A binder for this site on the amino acid-binding protein from Desulfovibrionaceae had to cover a small nonpolar proline-valine-proline loop, satisfy the backbone groups around it, and accommodate the acids and lysines of the flanking helices. All structures and binding outcomes described here were computed, not measured.

The target sequence was: MLSELTRIVHNIVLDNPVPAKALAKEIGKPYSTLLREINPYDTGAKLGVETLLQIMKCTGNIRPLEYMAEQMGCRLERDAKPMRASRMRENVFAEMRD

The starting antibody Fv was: VH: EVQLQESGPSLVKPSQTLSLTCSVTGDSVSRYSWSWIRKFPGNKLEYMGYILRNGGTYYHPSLKSRISITRDTSKNQYYLQLNSVTTEDTATYYCASGNLEVWGAGTTVTVSS VL: DIVLTQSPATLSVTPGDSVSLSCRASQSIEDLLHWYQQKSHESPRLLIKYANQLLSGIPSRFSGSGSGTDFTLSINSVETEDFGMYFCQQGFDEPQTFGGGTKLEIK

Numbering is sequential along each chain. Antibody residues are marked VH or VL, and unmarked residues belong to the target. At the start, VH S33, VH Y50 and VH L52 gathered around P17, while VL CDR3 touched P19 and hydrogen-bonded to the backbone of P17, A20 and K21.

The first design, VH N99Y + VL L32I, replaced an asparagine lying against D15 and a leucine touching A20 and Y31. The pair was predicted to be very harmful. No reliable pose emerged, so although a tyrosine may have crowded D15, neither mutation could be singled out.

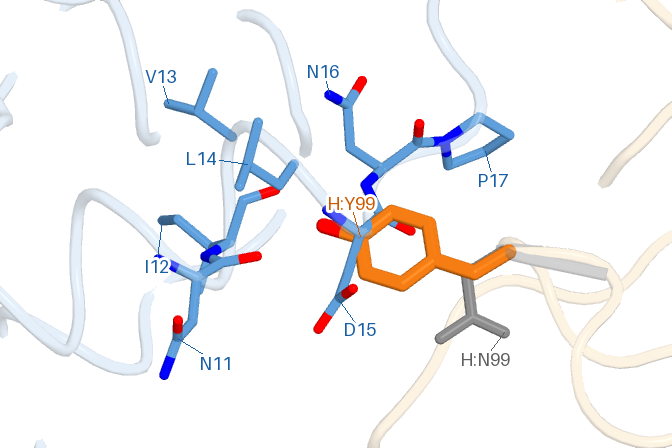
VH N99Y overlaid on the earlier pose near D15 and P17, with the old side chain gray, the new one orange and target residues blue. These views use one predicted model apiece and draw its polar contacts as dashes; the text counts only contacts that most of the models share.

VL L32V shortened that same CDR1 leucine beside A20 and Y31. This was predicted to be helpful, and the design became the running best. Valine kept both contacts while the pose shifted, suggesting that a smaller nonpolar group let the Fv settle more comfortably.

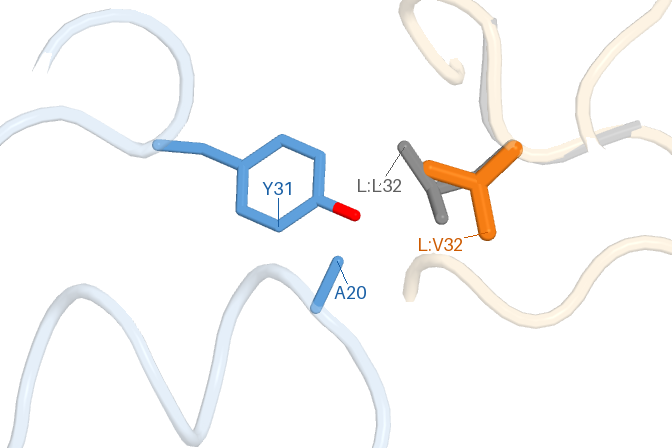
VL L32V beside A20 and Y31, with the old binder overlaid on the new pose.

In VH L52K + VH N99G, the leucine had rested on P17 and V18, and the asparagine had by now formed hydrogen bonds with D15. The combination was predicted to be severely harmful and gave no dependable pose. Placing a charge on a nonpolar patch and removing a hydrogen-bonding side chain were both plausible costs.

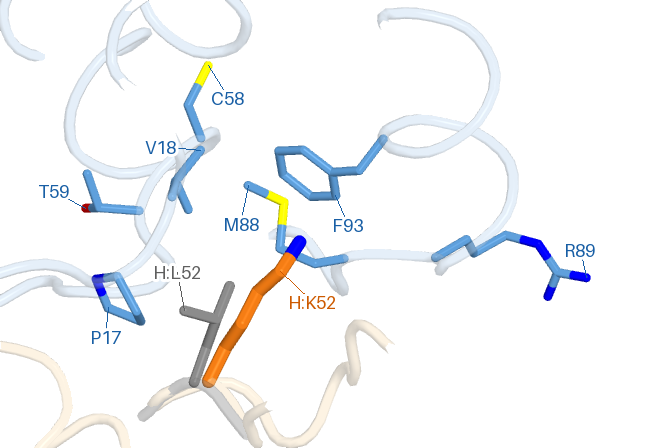
VH L52K overlaid on the earlier pose near P17, V18 and T59.

VL E94P put proline in place of a CDR3 glutamate that leaned on P19. The prediction was that this would be very harmful. The complex could not be modelled with confidence; perhaps proline's restricted backbone distorted the loop that paired with A20 and K21.

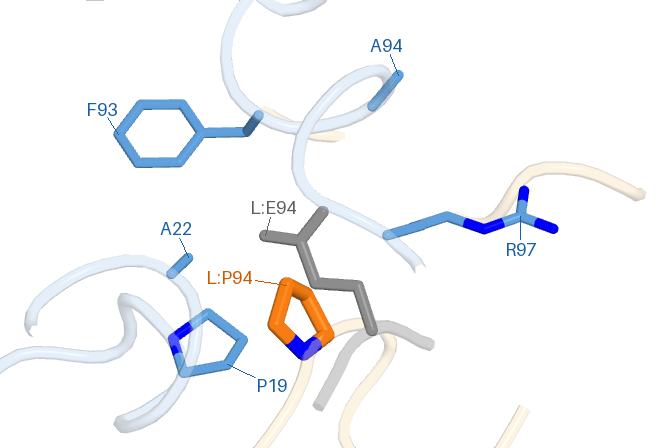
VL E94P overlaid on the earlier pose near P19 and A22.

VL F92Y added a hydroxyl to a residue that lay against K21 and made backbone hydrogen bonds with A20 and K21. It was predicted to be harmless but no gain, and was not kept. Tyrosine preserved those contacts, probably because none needed the hydroxyl. Elsewhere, framework residue VL K49 gained a salt bridge to D15.

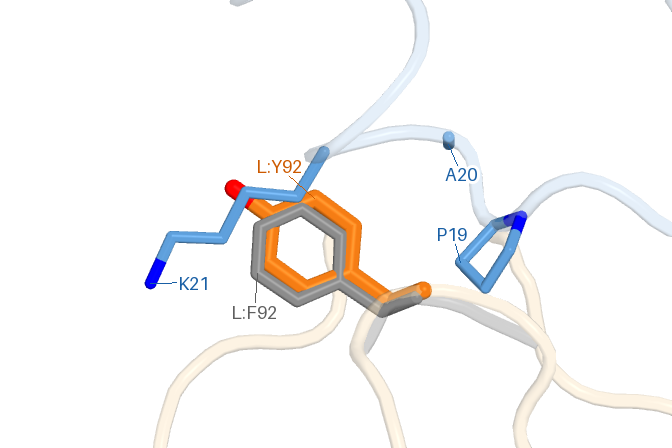
VL F92Y beside P19, A20 and K21.

VH S33A removed the hydroxyl from a CDR1 serine touching P17. This too was predicted to be harmless, leaving the running best unchanged. Alanine still met the proline, so that contact apparently required no polar group. The bridge from VL K49 to D15 appeared again.

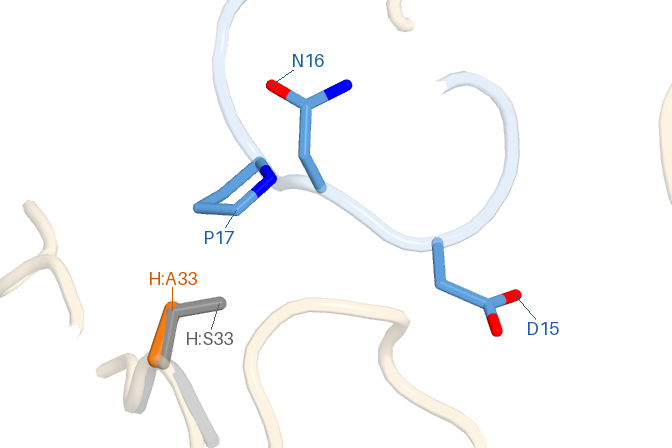
VH S33A beside D15, N16 and P17.

VH Y58F altered a CDR2 tyrosine that had no consistent contact with the target. The predicted effect was neutral, and tyrosine stayed. Phenylalanine found no lasting partner either, which likely explained the indifference, although VL F92 picked up a contact with A20.

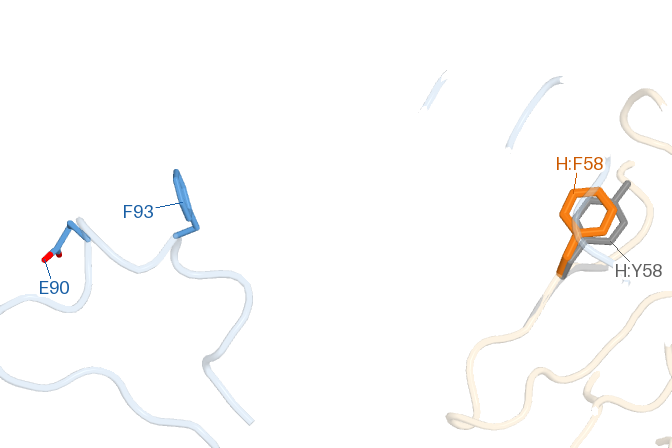
VH Y58F with E90 and F93.

VH Y50M exchanged the aromatic ring covering P17 and V18 for a flexible thioether. Methionine was predicted to be highly harmful here, and no trustworthy pose was found. Nonpolar character alone seemed insufficient, perhaps because proline sits particularly well against a flat aromatic face.

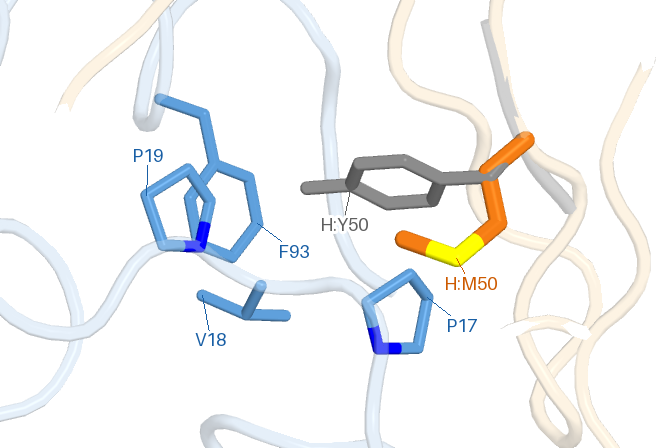
VH Y50M overlaid on the earlier pose near P17, V18 and P19.

VH R53Q replaced a CDR2 arginine that hydrogen-bonded to N61 and formed a salt bridge with E66. The mutation was predicted to be helpful and joined VL L32V in the running best. Glutamine still touched N61 but made neither polar interaction, and VL V32 lost its contact with Y31. The contacts did not explain the gain; possibly the arginine's bonds had not repaid the cost of desolvating and ordering it.

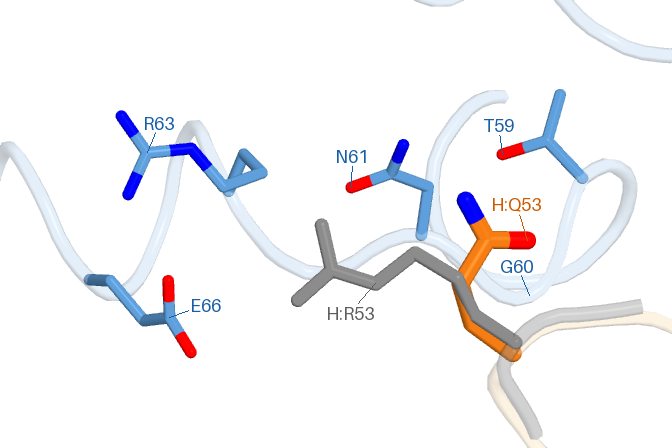
VH R53Q near G60, N61 and E66.

VH Y50N put a small amide in place of the tyrosine, which now hydrogen-bonded to R89 as well as covering P17 and V18. It was predicted to be very harmful. Asparagine reached only P17, and the pose moved, breaking backbone bonds from VH N54 to G60 and from VL G91 and VL F92 to A20. New contacts with G60, K57 and Y31 evidently did not compensate. The ring may therefore have helped position both chains.

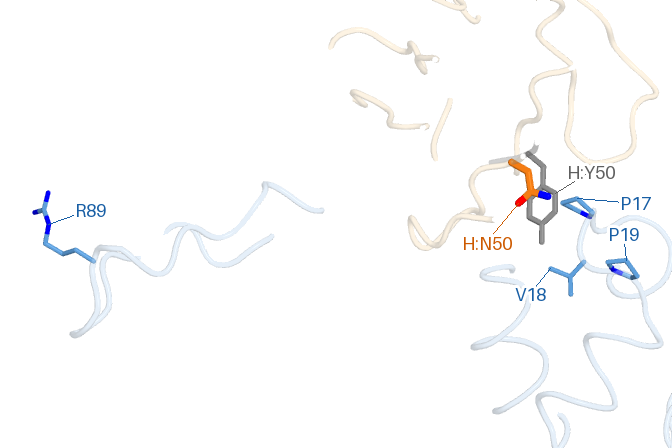
VH Y50N with P17, V18, P19 and R89.

VH Y58L removed the ring from the tyrosine that still lacked a steady partner. Predicted to be harmless, it did not displace the running best. Leucine was equally unengaged. The pose shifted, bringing VL E30 and VL V32 against Y31 but breaking the backbone bond between VH N54 and G60, apparently an even trade.

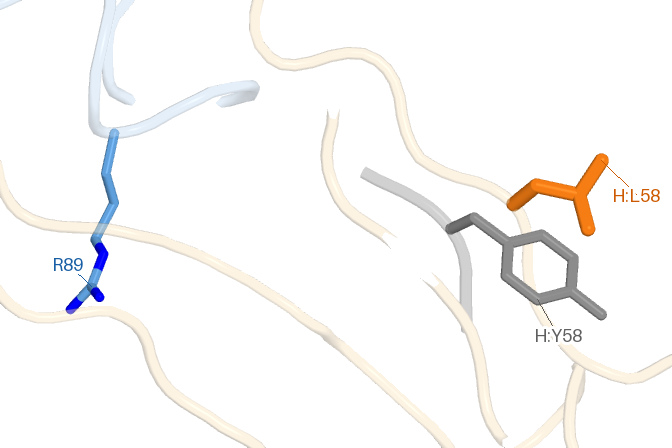
VH Y58L with R89.

VL G91M added a side chain to a CDR3 glycine whose backbone bonded to that of A20. The design was predicted to fare about as well as the running best, and was set aside. Methionine kept the bond and reached P17, while VH Q53 met G60 and VL V32 regained Y31. There seemed to be room here, but little reward for simply filling it.

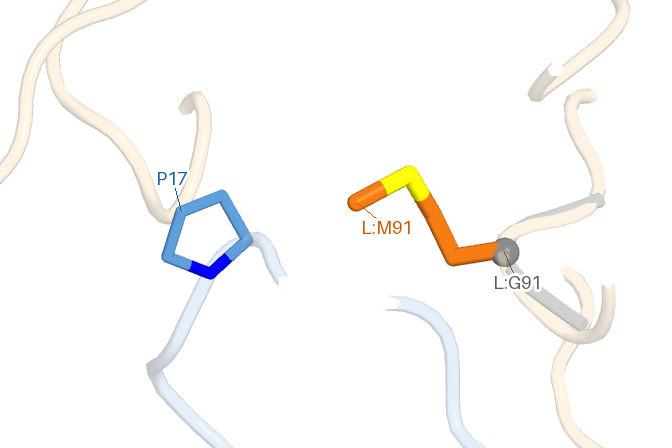
VL G91M beside P17.

VH Y50R + VH G55F changed the tyrosine contacting P17, V18 and R89, along with a glycine that only grazed A85. Together they were predicted to be strongly harmful, with no credible pose. Loss of the tyrosine ring fitted the earlier results at that position, but a bulky replacement for the loop glycine could also have contributed.

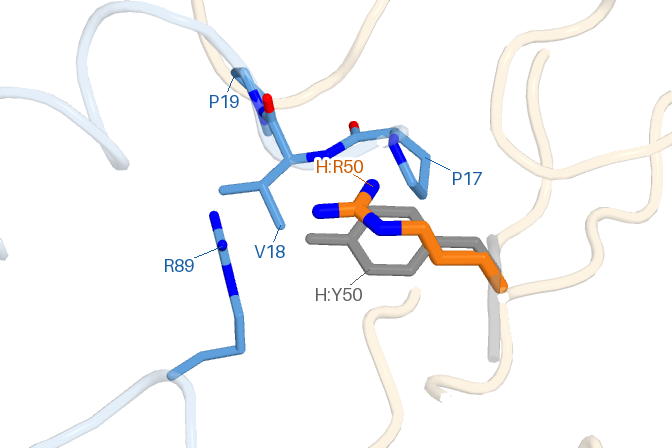
VH Y50R overlaid on the earlier pose near P17, V18 and R89.

VH G56R + VL G91T replaced two glycines, the first brushing A85 and the second bonded to the A20 backbone. This pair was predicted to be helpful, and both entered the running best. Arginine formed a salt bridge with E26 and a hydrogen bond to the C58 backbone, while threonine kept the A20 bond. VH N54 traded its G60 hydrogen bond for one to the K57 backbone, VH Q53 met G60, and VL V32 touched A20. The arginine's new partners offered a plausible explanation, but neither mutation was tested alone.

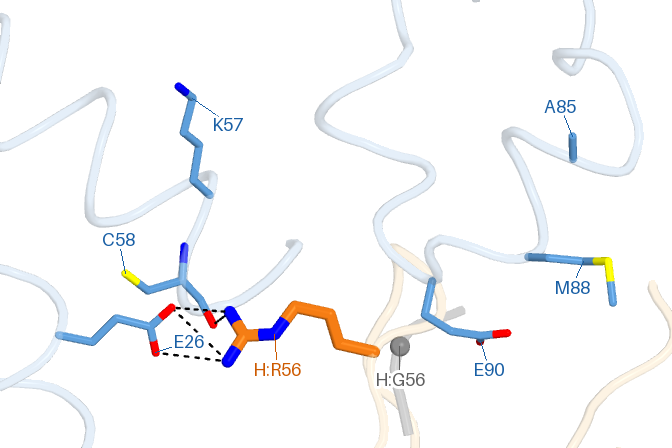
VH G56R with E26, K57, C58 and A85.

VL F92Y was tried again on this background, where phenylalanine still lay against K21 and bonded through its backbone to A20 and K21. Once more it was predicted to be harmless and was not retained. The contacts were unchanged, so the hydroxyl again seemed to have nothing to do.

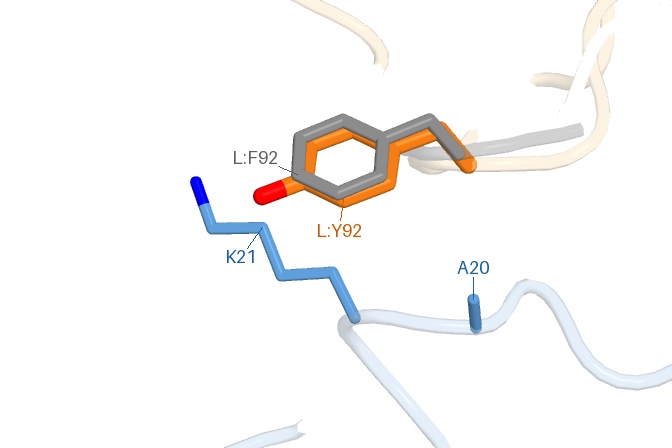
VL F92Y beside A20 and K21.

VH E101N neutralized a CDR3 glutamate sitting close to the similarly charged D15. No appreciable change was predicted, and the running best stood. Asparagine made no persistent contact, so the repulsion it removed had perhaps been mild, screened by solvent or offset by VL K49.

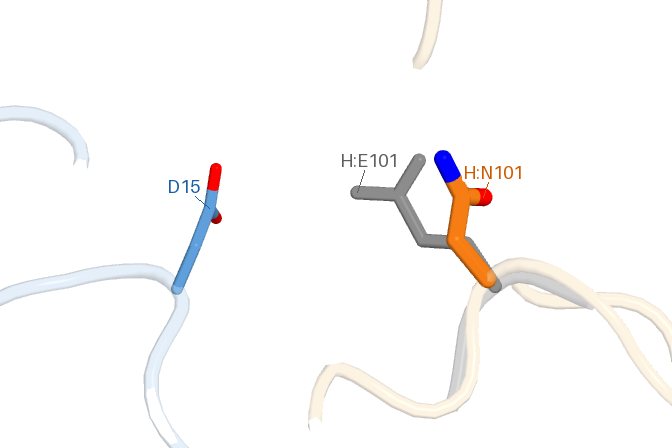
VH E101N with D15.

The best design overall carried VH R53Q + VH G56R + VL L32V + VL G91T. It was predicted to be far better than the start, with a confidently modelled interface.

Its sequences were: VH: EVQLQESGPSLVKPSQTLSLTCSVTGDSVSRYSWSWIRKFPGNKLEYMGYILQNGRTYYHPSLKSRISITRDTSKNQYYLQLNSVTTEDTATYYCASGNLEVWGAGTTVTVSS VL: DIVLTQSPATLSVTPGDSVSLSCRASQSIEDVLHWYQQKSHESPRLLIKYANQLLSGIPSRFSGSGSGTDFTLSINSVETEDFGMYFCQQTFDEPQTFGGGTKLEIK

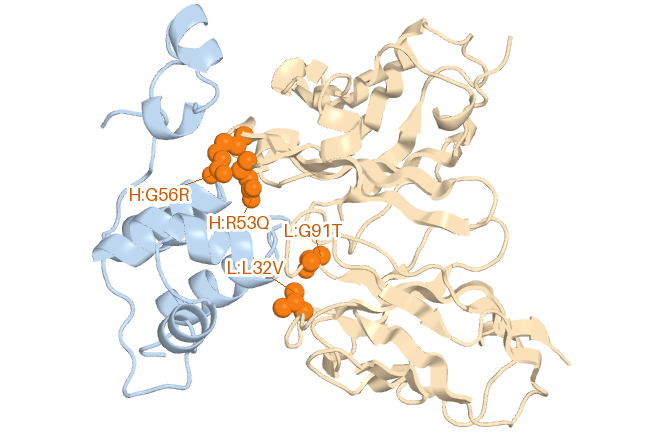
The final complex, with the target pale blue, the binder pale orange and the side chains that differ from the start as orange spheres.

Taken together, the predictions favored a nonpolar cover over P17 and V18, with tyrosine at VH 50, leucine at VH 52 and a small residue at VH 33. They also favored a VL CDR3 that paired with the backbone of A20 and K21, presented an aromatic ring at VL 92 and an acid at VL 93 to K21, and kept VL E94 and VL Q96 against P19. Around that core, they preferred valine at VL 32, neutral glutamine at VH 53, and an arginine at VH 56 reaching E26, in company with threonine at VL 91. VH 58 and VH 101 tolerated the changes tried. The things to avoid were losing the VH Y50 ring and putting proline at VL 94. Less certainly, since they came only in paired mutations, the predictions also argued against a charge at VH 52 and against replacing VH N99 beside D15.